The binder covers a mostly helical face of a bacterial GntR family transcriptional regulator, where charged and polar side chains surround a few nonpolar ones and short strands form one edge. A 63-residue minibinder meets this face with its second and third helices.

Target: MSWEIKGDRPVYAQLVEIIGQKIIKNEFPPDSKLPSVRDLAAMAEVNPNTMQKALVELETEGLISSVRTTGKYVTNDVDLIENYKRKLAVKELGAFVRKMKDLGFQVEEIKQLVDKEINDGNSFRN

Starting binder: PPAWYKHYLEFLEFKKKEHTKEEAKKFLMDTLDALDEIGDNSPEYEAFFDEMTDYFDDVLNSQ

Predicted structure:
Amino acid sequence: MSWEIKGDRPVYAQLVEIIGQKIIKNEFPPDSKLPSVRDLAAMAEVNPNTMQKALVELETEGLISSVRTTGKYVTNDVDLIENYKRKLAVKELGAFVRKMKDLGFQVEEIKQLVDKEINDGNSFRN
Amino acid sequence: PPAWYKHYLEFLEFKKKEHTKEEAKKFLMDTLDALDEIGDNSPEYEAFFDEMTDYFDDVLNSQ
């Protein structure tokens, strides 16, 4: 899966999100060794300096840790990974709700649109 | 001297003083930003990058 970087936000912040999502999706499993900073930078087609900034943020969040002379590892704390997943979901919901309010939707309209979208997406099951 | 060399000297001075994890993170992030604008890829620069990141990996992982 390629790394999609958009030009409207800082690159390292997008890398934090992309790598965090890979951890949530088990593409980088708990307790597994990450590729080196230079290998990750090559995979994402970014400067190693930028990738290092992203790894520092992930380490601050506790999703990864460094083992001297060995490399960087995904946490084995599955509760922490679950908490990070929840934080990401809340962030996405907040951005969605703000955008809908900016478009002029009322809270009840937003709820109805979400409910309708979920039900329309289930049409394949019928 | 190469444009990155002043940042190496600043790093050496930073290591000599006491600092919090917050100060260390800020220093590293600011330095990485400055080095990104320089864009050097020489073996000497890469040695500096490795030395700096190894140091801060230890500092930021310790309690």
């Amino acid at each position: 899966m390629s790394w999609e970087i958009k030009g409207d936000r800082p690159v390292y912040a997008q890398l934090v999100e992309i790598i965090g999502q890979k951890i949530i999706k088990n593409e980088f499993p708990p307790d597994s060794k990450l590729p080196s900073v230079r290998d990750l930078a090559a995979m994402a087609e970014v400067n190693p300096n930028t990738m290092q900034k992203a790894l520092v943020e992930l380490e601050t969040e506790g999703l990864i840790s460094s083992v001297r002379t060995t490399g960087k590892y995904v946490t084995n704390d599955v509760d922490l990974i679950e908490n990070y997943k929840r934080k990401l979901a809340v962030k996405e919901l907040g951005a969605f709700v703000r955008k809908m309010k900016d478009l002029g939707f009322q809270v009840e309209e937003i709820k109805q649109l979400v409910d309708k979208e979920i039900n329309d997406g289930n049409s394949f099951r019928n | 001297p190469p444009a990155w060399y002043k940042h190496y000297l600043e790093f050496l001075e930073f290591k000599k003083k006491e600092h919090t994890k917050e100060e260390a993170k800020k220093f590293l992030m600011d330095t990485l930003d400055a080095l990104d604008e320089i864009g050097d890829n020489s073996p000497e620069y890469e040695a500096f990058f490795d030395e700096m990141t190894d140091y801060f990996d230890d500092v930021l992982n310790s309690q």

All structures and outcomes here come from computational prediction, not from experiment. Each round mutates the binder and compares the variant with the parent, the best design up to that point.

## Round 1: Position 32

If we introduce Leu32 to Ile, the prediction is much looser binding. Leucine, in helix 2, rests against the target's Asn49, Gln52 and Lys53, whereas the variant has no reliable placement. Branching nearer the backbone may spoil that fit.

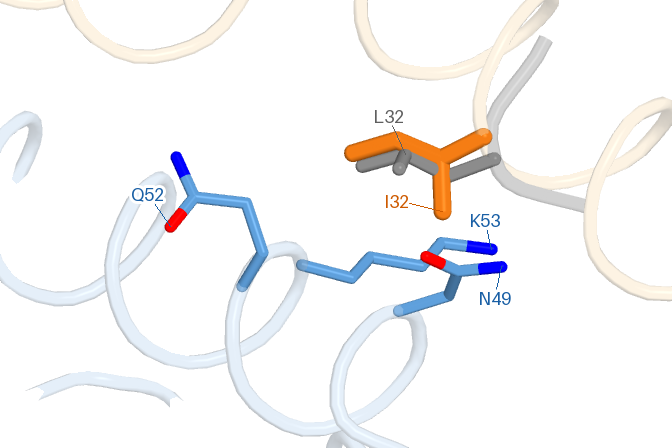
Leu32 to Ile by target Asn49, Gln52 and Lys53, with the old side chain gray, the new one orange and target residues blue. Dashes in these pictures mark polar contacts in a single prediction; the text follows the consensus of the predictions, so the two can differ.

## Round 2: Position 49

Phe49 to Trp produces tighter predicted binding. In helix 3, phenylalanine contacts the target's Pro48, Asn49 and Gln52. Tryptophan keeps Pro48, reaches Val37 and Arg38, and hydrogen-bonds to Asn49, so its broader ring and NH donor seem suited to this partly polar patch. The variant becomes the parent.

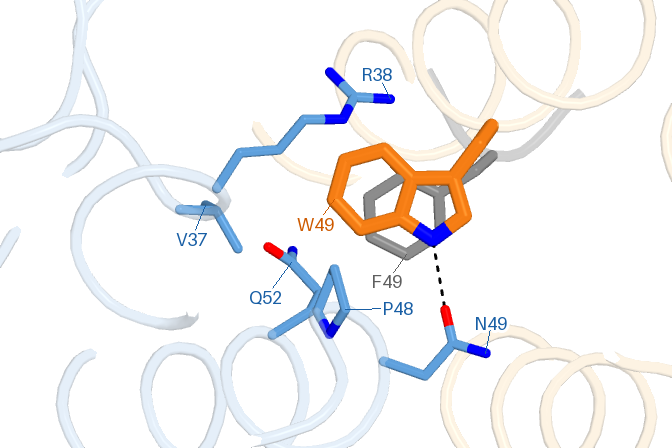
Phe49 to Trp among target Val37, Arg38, Pro48, Asn49 and Gln52.

## Round 3: Positions 36 and 61

For the variant combining Asp36 to Asn and Asn61 to Lys, predicted binding improves. Asn36, in helix 2, keeps the hydrogen bond to target Asn47 and adds packing against it. Lys61, in the terminal loop, gives up hydrogen bonds to target Glu59 and Ser66. Elsewhere, binder Ser62 gains a backbone hydrogen bond to Glu59, and Trp49 settles against target Gln52. Neither mutation can be credited alone, and both are carried forward.

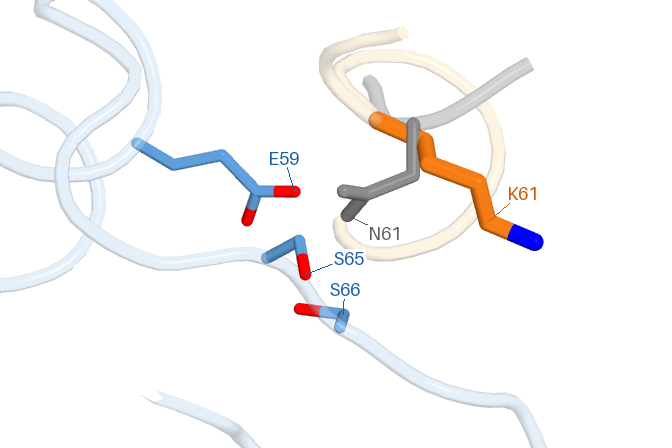
Asn61 to Lys near target Glu59, Ser65 and Ser66.

## Round 4: Positions 45 and 50

For binding, Tyr45 to Phe with Asp50 to Ser is predicted to be strongly detrimental. Helix 3 loses both the tyrosine's hydrogen bond to target Asn49 and the aspartate's salt bridge to target Arg38, while binder Trp49 leaves target Gln52. Either polar loss could be responsible.

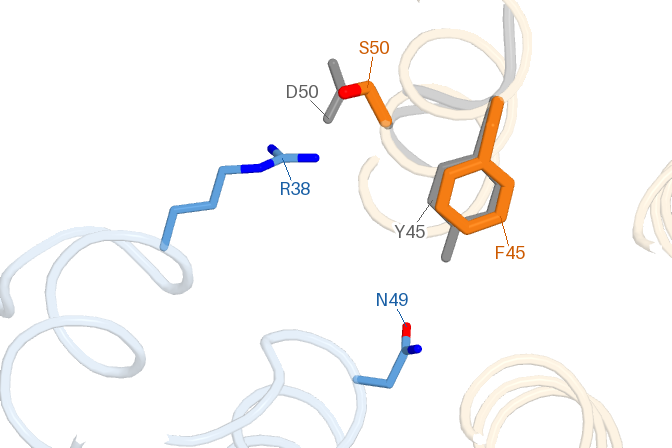
Tyr45 to Phe and Asp50 to Ser, with target Arg38 and Asn49.

## Round 5: Positions 36 and 49

The variant reverting Asn36 to Asp and Trp49 to Phe performs far worse than the parent in the prediction. Aspartate still hydrogen-bonds to target Asn47 but no longer packs there. Phenylalanine loses target Val37 and the hydrogen bond to target Asn49, consistent with round 2.

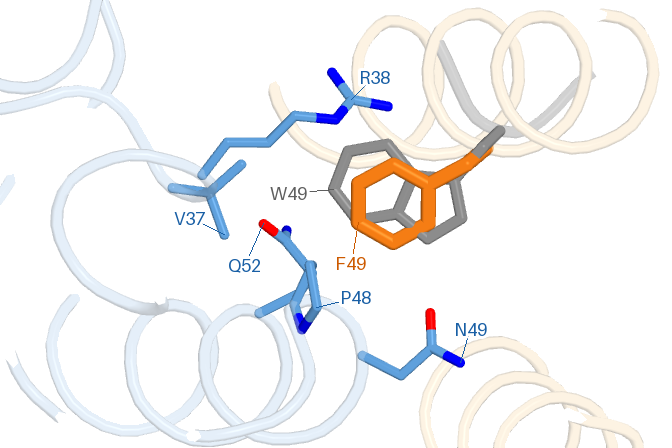
Trp49 to Phe among target Val37, Arg38, Pro48, Asn49 and Gln52.

## Round 6: Position 60

With Leu60 to Val in place, modelled engagement is much poorer than the parent's. Leucine, late in helix 3, only grazes target Val56 and Glu59. Valine packs against Glu59, and binder Lys61 gains a hydrogen bond to the backbone of target Ser66, but binder Lys25, Asp57 and Ser62 each lose a hydrogen bond. Leucine may help position these residues.

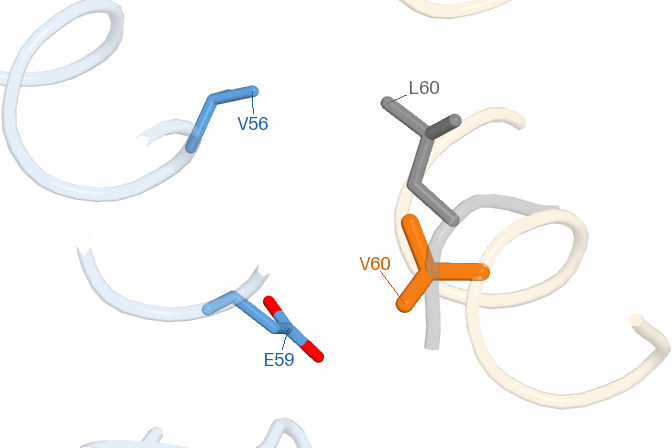
Leu60 to Val near target Val56 and Glu59.

## Round 7: Positions 29 and 36

Introducing Met29 to Gln and Asn36 to His gives much looser predicted binding. Methionine, in helix 2, lies across target Lys53, Val56 and Glu57, and asparagine pairs with target Asn47. The variant cannot be placed with confidence, perhaps because glutamine is too polar or histidine too bulky.

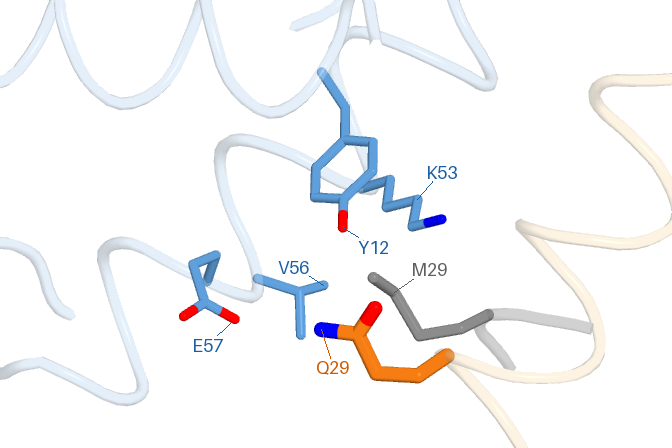
Met29 to Gln by target Tyr12, Lys53, Val56 and Glu57.

## Round 8: Position 25

What Lys25 to Asn produces is far weaker computed binding. From helix 2, lysine lies along target Val56, forms a salt bridge with Glu57 and hydrogen-bonds to Thr60. Asparagine merely brushes Val56, apparently lacking the necessary reach and charge.

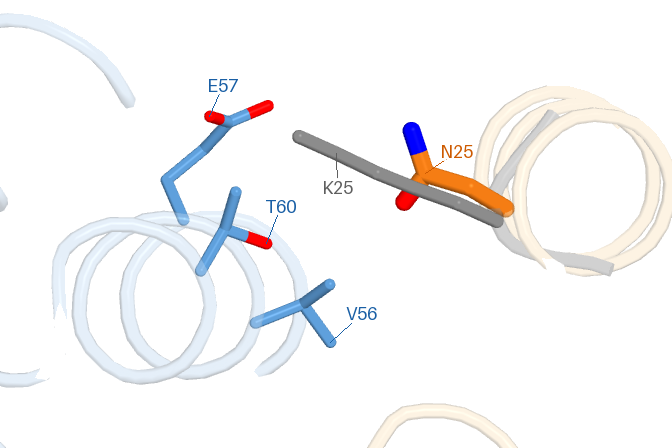
Lys25 to Asn by target Val56, Glu57 and Thr60.

## Round 9: Positions 35 and 61

With Leu35 to Tyr and Lys61 to Tyr, binding probably deteriorates sharply. Both original residues are peripheral, Leu35 in helix 2 skimming target Asn49, and Lys61 skimming target Glu59 and Ser66. No dependable pose emerges, which the loss of such light contacts does not explain.

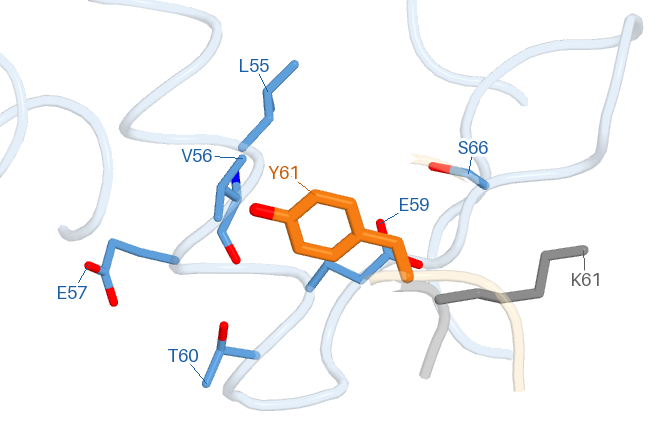
Lys61 to Tyr, laid onto the parent's pose, near target residues Leu55 through Thr60 and Ser66.

## Round 10: Positions 45 and 62

Tyr45 to Arg with Ser62 to Ala is predicted to be highly detrimental. Arginine scarcely meets target Asn49, tyrosine's hydrogen-bond partner, and the loop loses its backbone bond to target Glu59. Binder Asn36 and Trp49 also lose some packing, suggesting a wider shift.

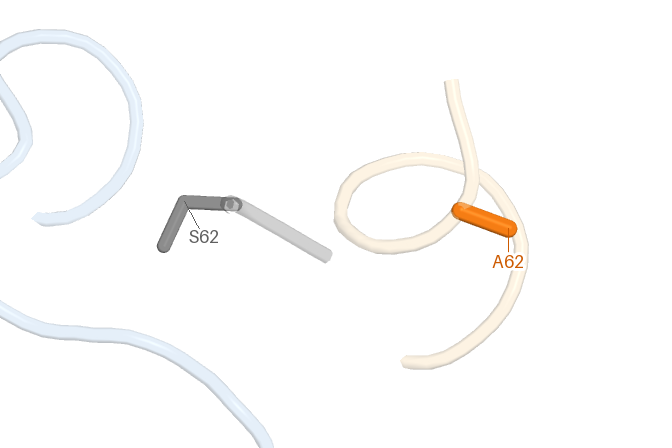
Ser62 to Ala, with the parent laid onto the new pose and no target residue close enough to draw.

## Round 11: Positions 25 and 29

The variant with Lys25 to Leu and Met29 to Glu performs far below the parent in the model, and its placement is uncertain. Leucine cannot reproduce lysine's bonds to target Glu57 and Thr60, while glutamate would bring negative charge beside Glu57. Either could be at fault.

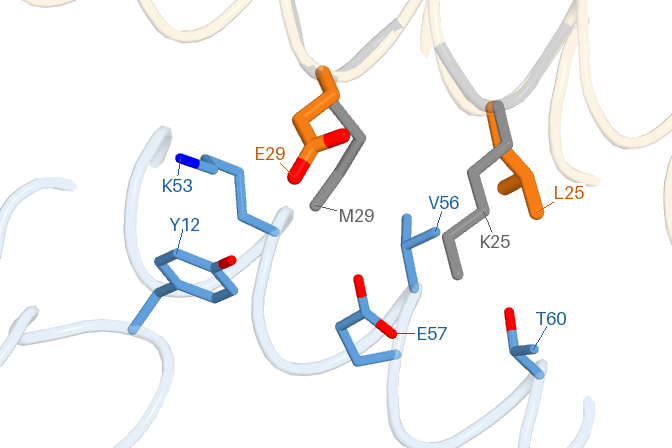
Lys25 to Leu and Met29 to Glu, laid onto the parent's pose, by target Tyr12, Lys53, Val56, Glu57 and Thr60.

## Round 12: Positions 45 and 62

With Tyr45 to Arg and Ser62 to Arg in place, predicted engagement is far worse. Arg62 contacts target Gly62 instead of Glu59, and Arg45 again fails to hydrogen-bond to target Asn49. Every variant lacking Tyr45 also loses the contact between binder Trp49 and target Gln52, hinting that tyrosine steadies this region, although it is never mutated alone.

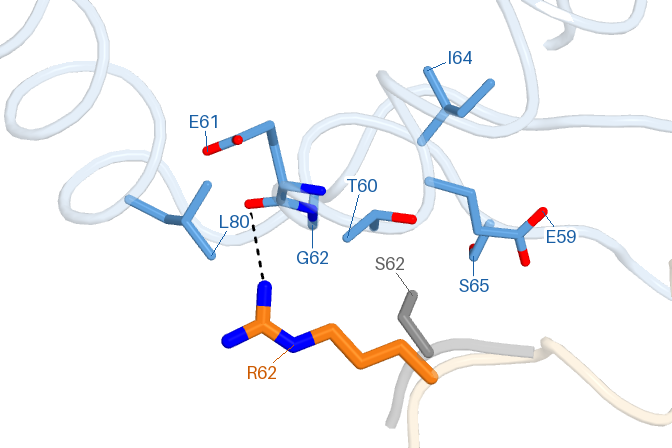
Ser62 to Arg near target Glu59, Thr60, Glu61, Gly62, Ile64, Ser65 and Leu80.

## Round 13: Position 33

If we introduce Asp33 to Trp, we expect much looser binding. The helix 2 aspartate forms a salt bridge with target Lys53. Tryptophan removes the charge and adds bulk, either of which may explain why no trustworthy pose is found.

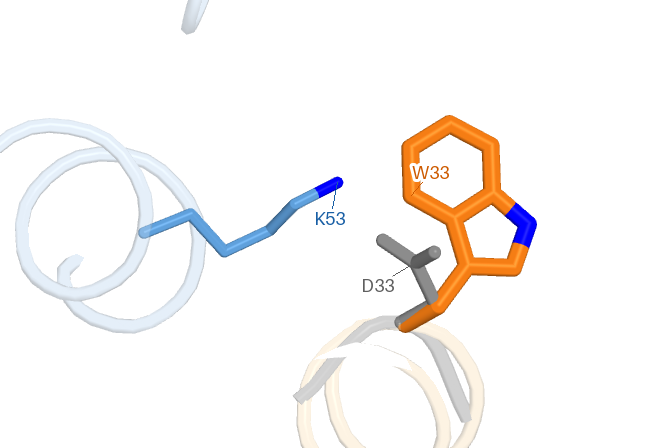
Asp33 to Trp, laid onto the parent's pose, beside target Lys53.

## Round 14: Position 32

Leu32 to Phe yields far weaker predicted binding. Leucine's seat against target Asn49, Gln52 and Lys53 gives way to an unresolved pose. Since isoleucine does likewise, the site seems to select for shape as well as hydrophobicity.

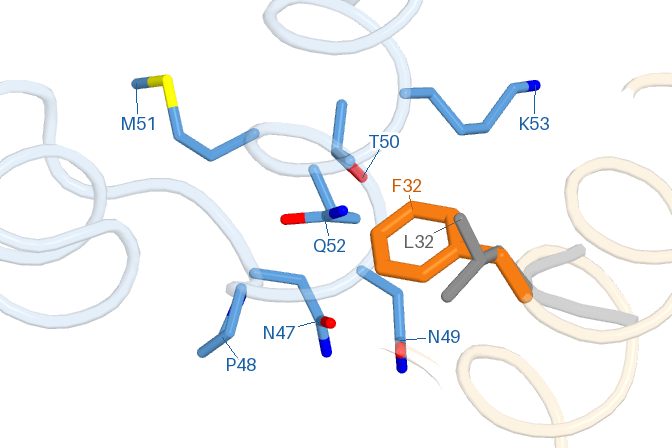
Leu32 to Phe, laid onto the parent's pose, against target residues Asn47 through Lys53.

## Round 15: Position 28

For the Leu28 to Lys variant, binding probably deteriorates greatly. This helix 2 leucine has only glancing contact with target Val56, yet the variant has no credible placement. A charge here may disturb the binder's own packing.

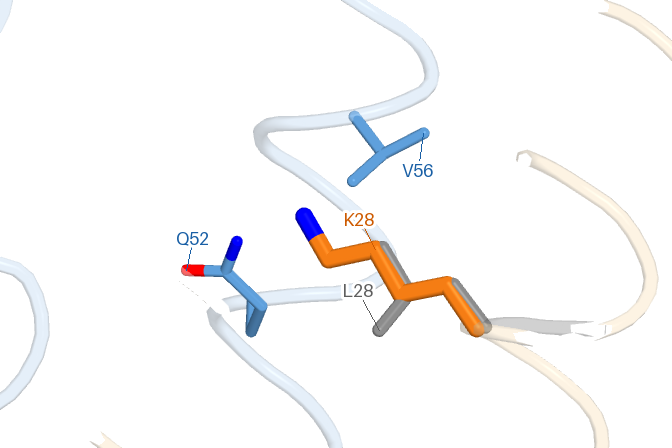
Leu28 to Lys, laid onto the parent's pose, near target Gln52 and Val56.

## Round 16: Position 33

For predicted binding, Asp33 to Ala is detrimental, though less so than tryptophan. Alanine loses the salt bridge and hardly reaches target Lys53. The comparison suggests that the charge helps and that bulk carries a further cost.

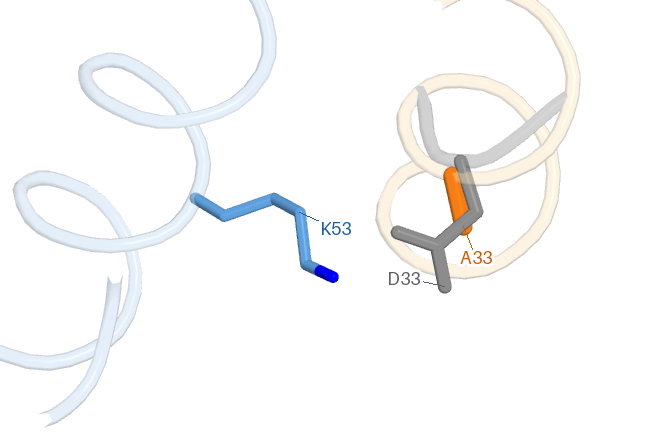
Asp33 to Ala beside target Lys53.

## Round 17: Positions 16 and 49

The variant pairing Lys16 to Glu with Trp49 to Leu is predicted to perform far worse than the parent. Position 16, in helix 1, has no lasting target contact either way. Leucine retains only a faint touch on target Asn49, making it the likelier cause, and new packing of binder Met29 on target Tyr12 does not compensate.

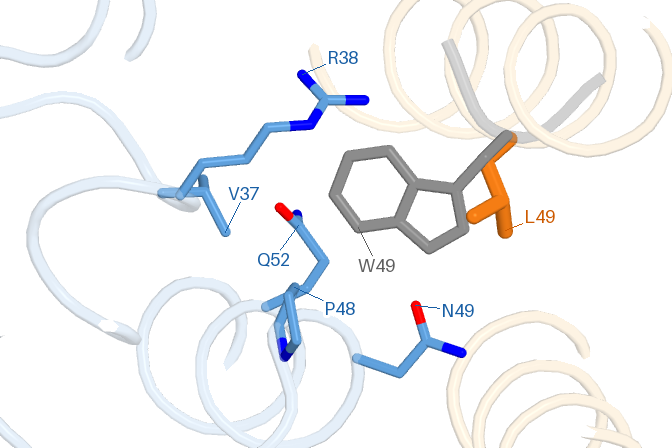
Trp49 to Leu among target Val37, Arg38, Pro48, Asn49 and Gln52.

## Round 18: Position 49

With Trp49 to Tyr in place, the modelled binder engages much less well than the parent. Tyrosine only brushes tryptophan's partners on the target, and the hydrogen bond to Asn49 disappears. An aromatic ring with a donor appears insufficient without the indole's size and geometry.

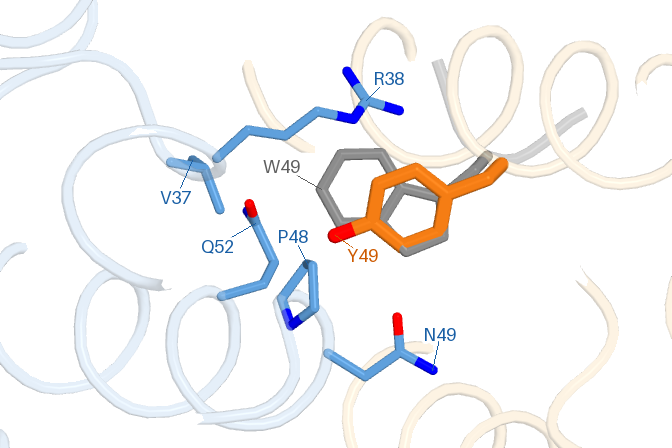
Trp49 to Tyr among target Val37, Arg38, Pro48, Asn49 and Gln52.

## What the predictions favor

The best design is that of round 3, carrying Asp36 to Asn, Phe49 to Trp and Asn61 to Lys. Its interface is confidently modelled, and its predicted binding far exceeds the starting design's.

Final binder: PPAWYKHYLEFLEFKKKEHTKEEAKKFLMDTLDALNEIGDNSPEYEAFWDEMTDYFDDVLKSQ

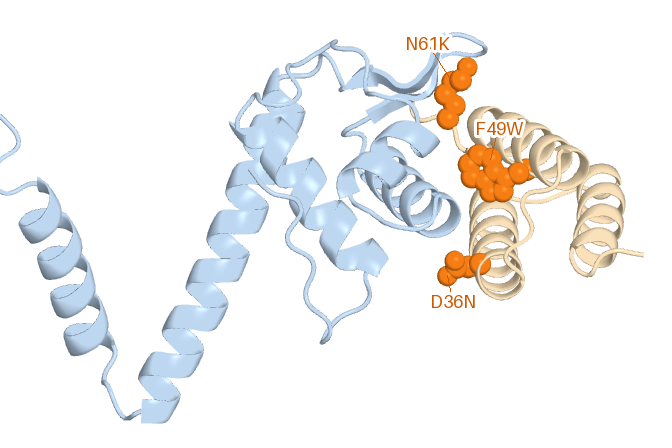
The final complex, with the target pale blue, the binder pale orange and the mutated side chains as orange spheres.

On binder helix 2, the predictions favor a long cation at 25 for target Glu57 and Thr60, leucine at 32, and an acid at 33 for target Lys53. Nonpolar Met29 and the amide of Asn36 also appear suitable, though tested only in paired mutations.

On helix 3, they favor tryptophan at 49, spanning target Val37, Arg38, Pro48 and Gln52 and bonding to Asn49, probably supported by binder Tyr45. Binder Glu46 and Asp50 pair with target Arg38, and binder Asp57 with target Lys72.

The changes to avoid are smaller side chains at 49, reshaping at 32, loss of charge at 25 or 33, and treating lightly contacting residues such as binder Leu28 and Leu60 as free to vary.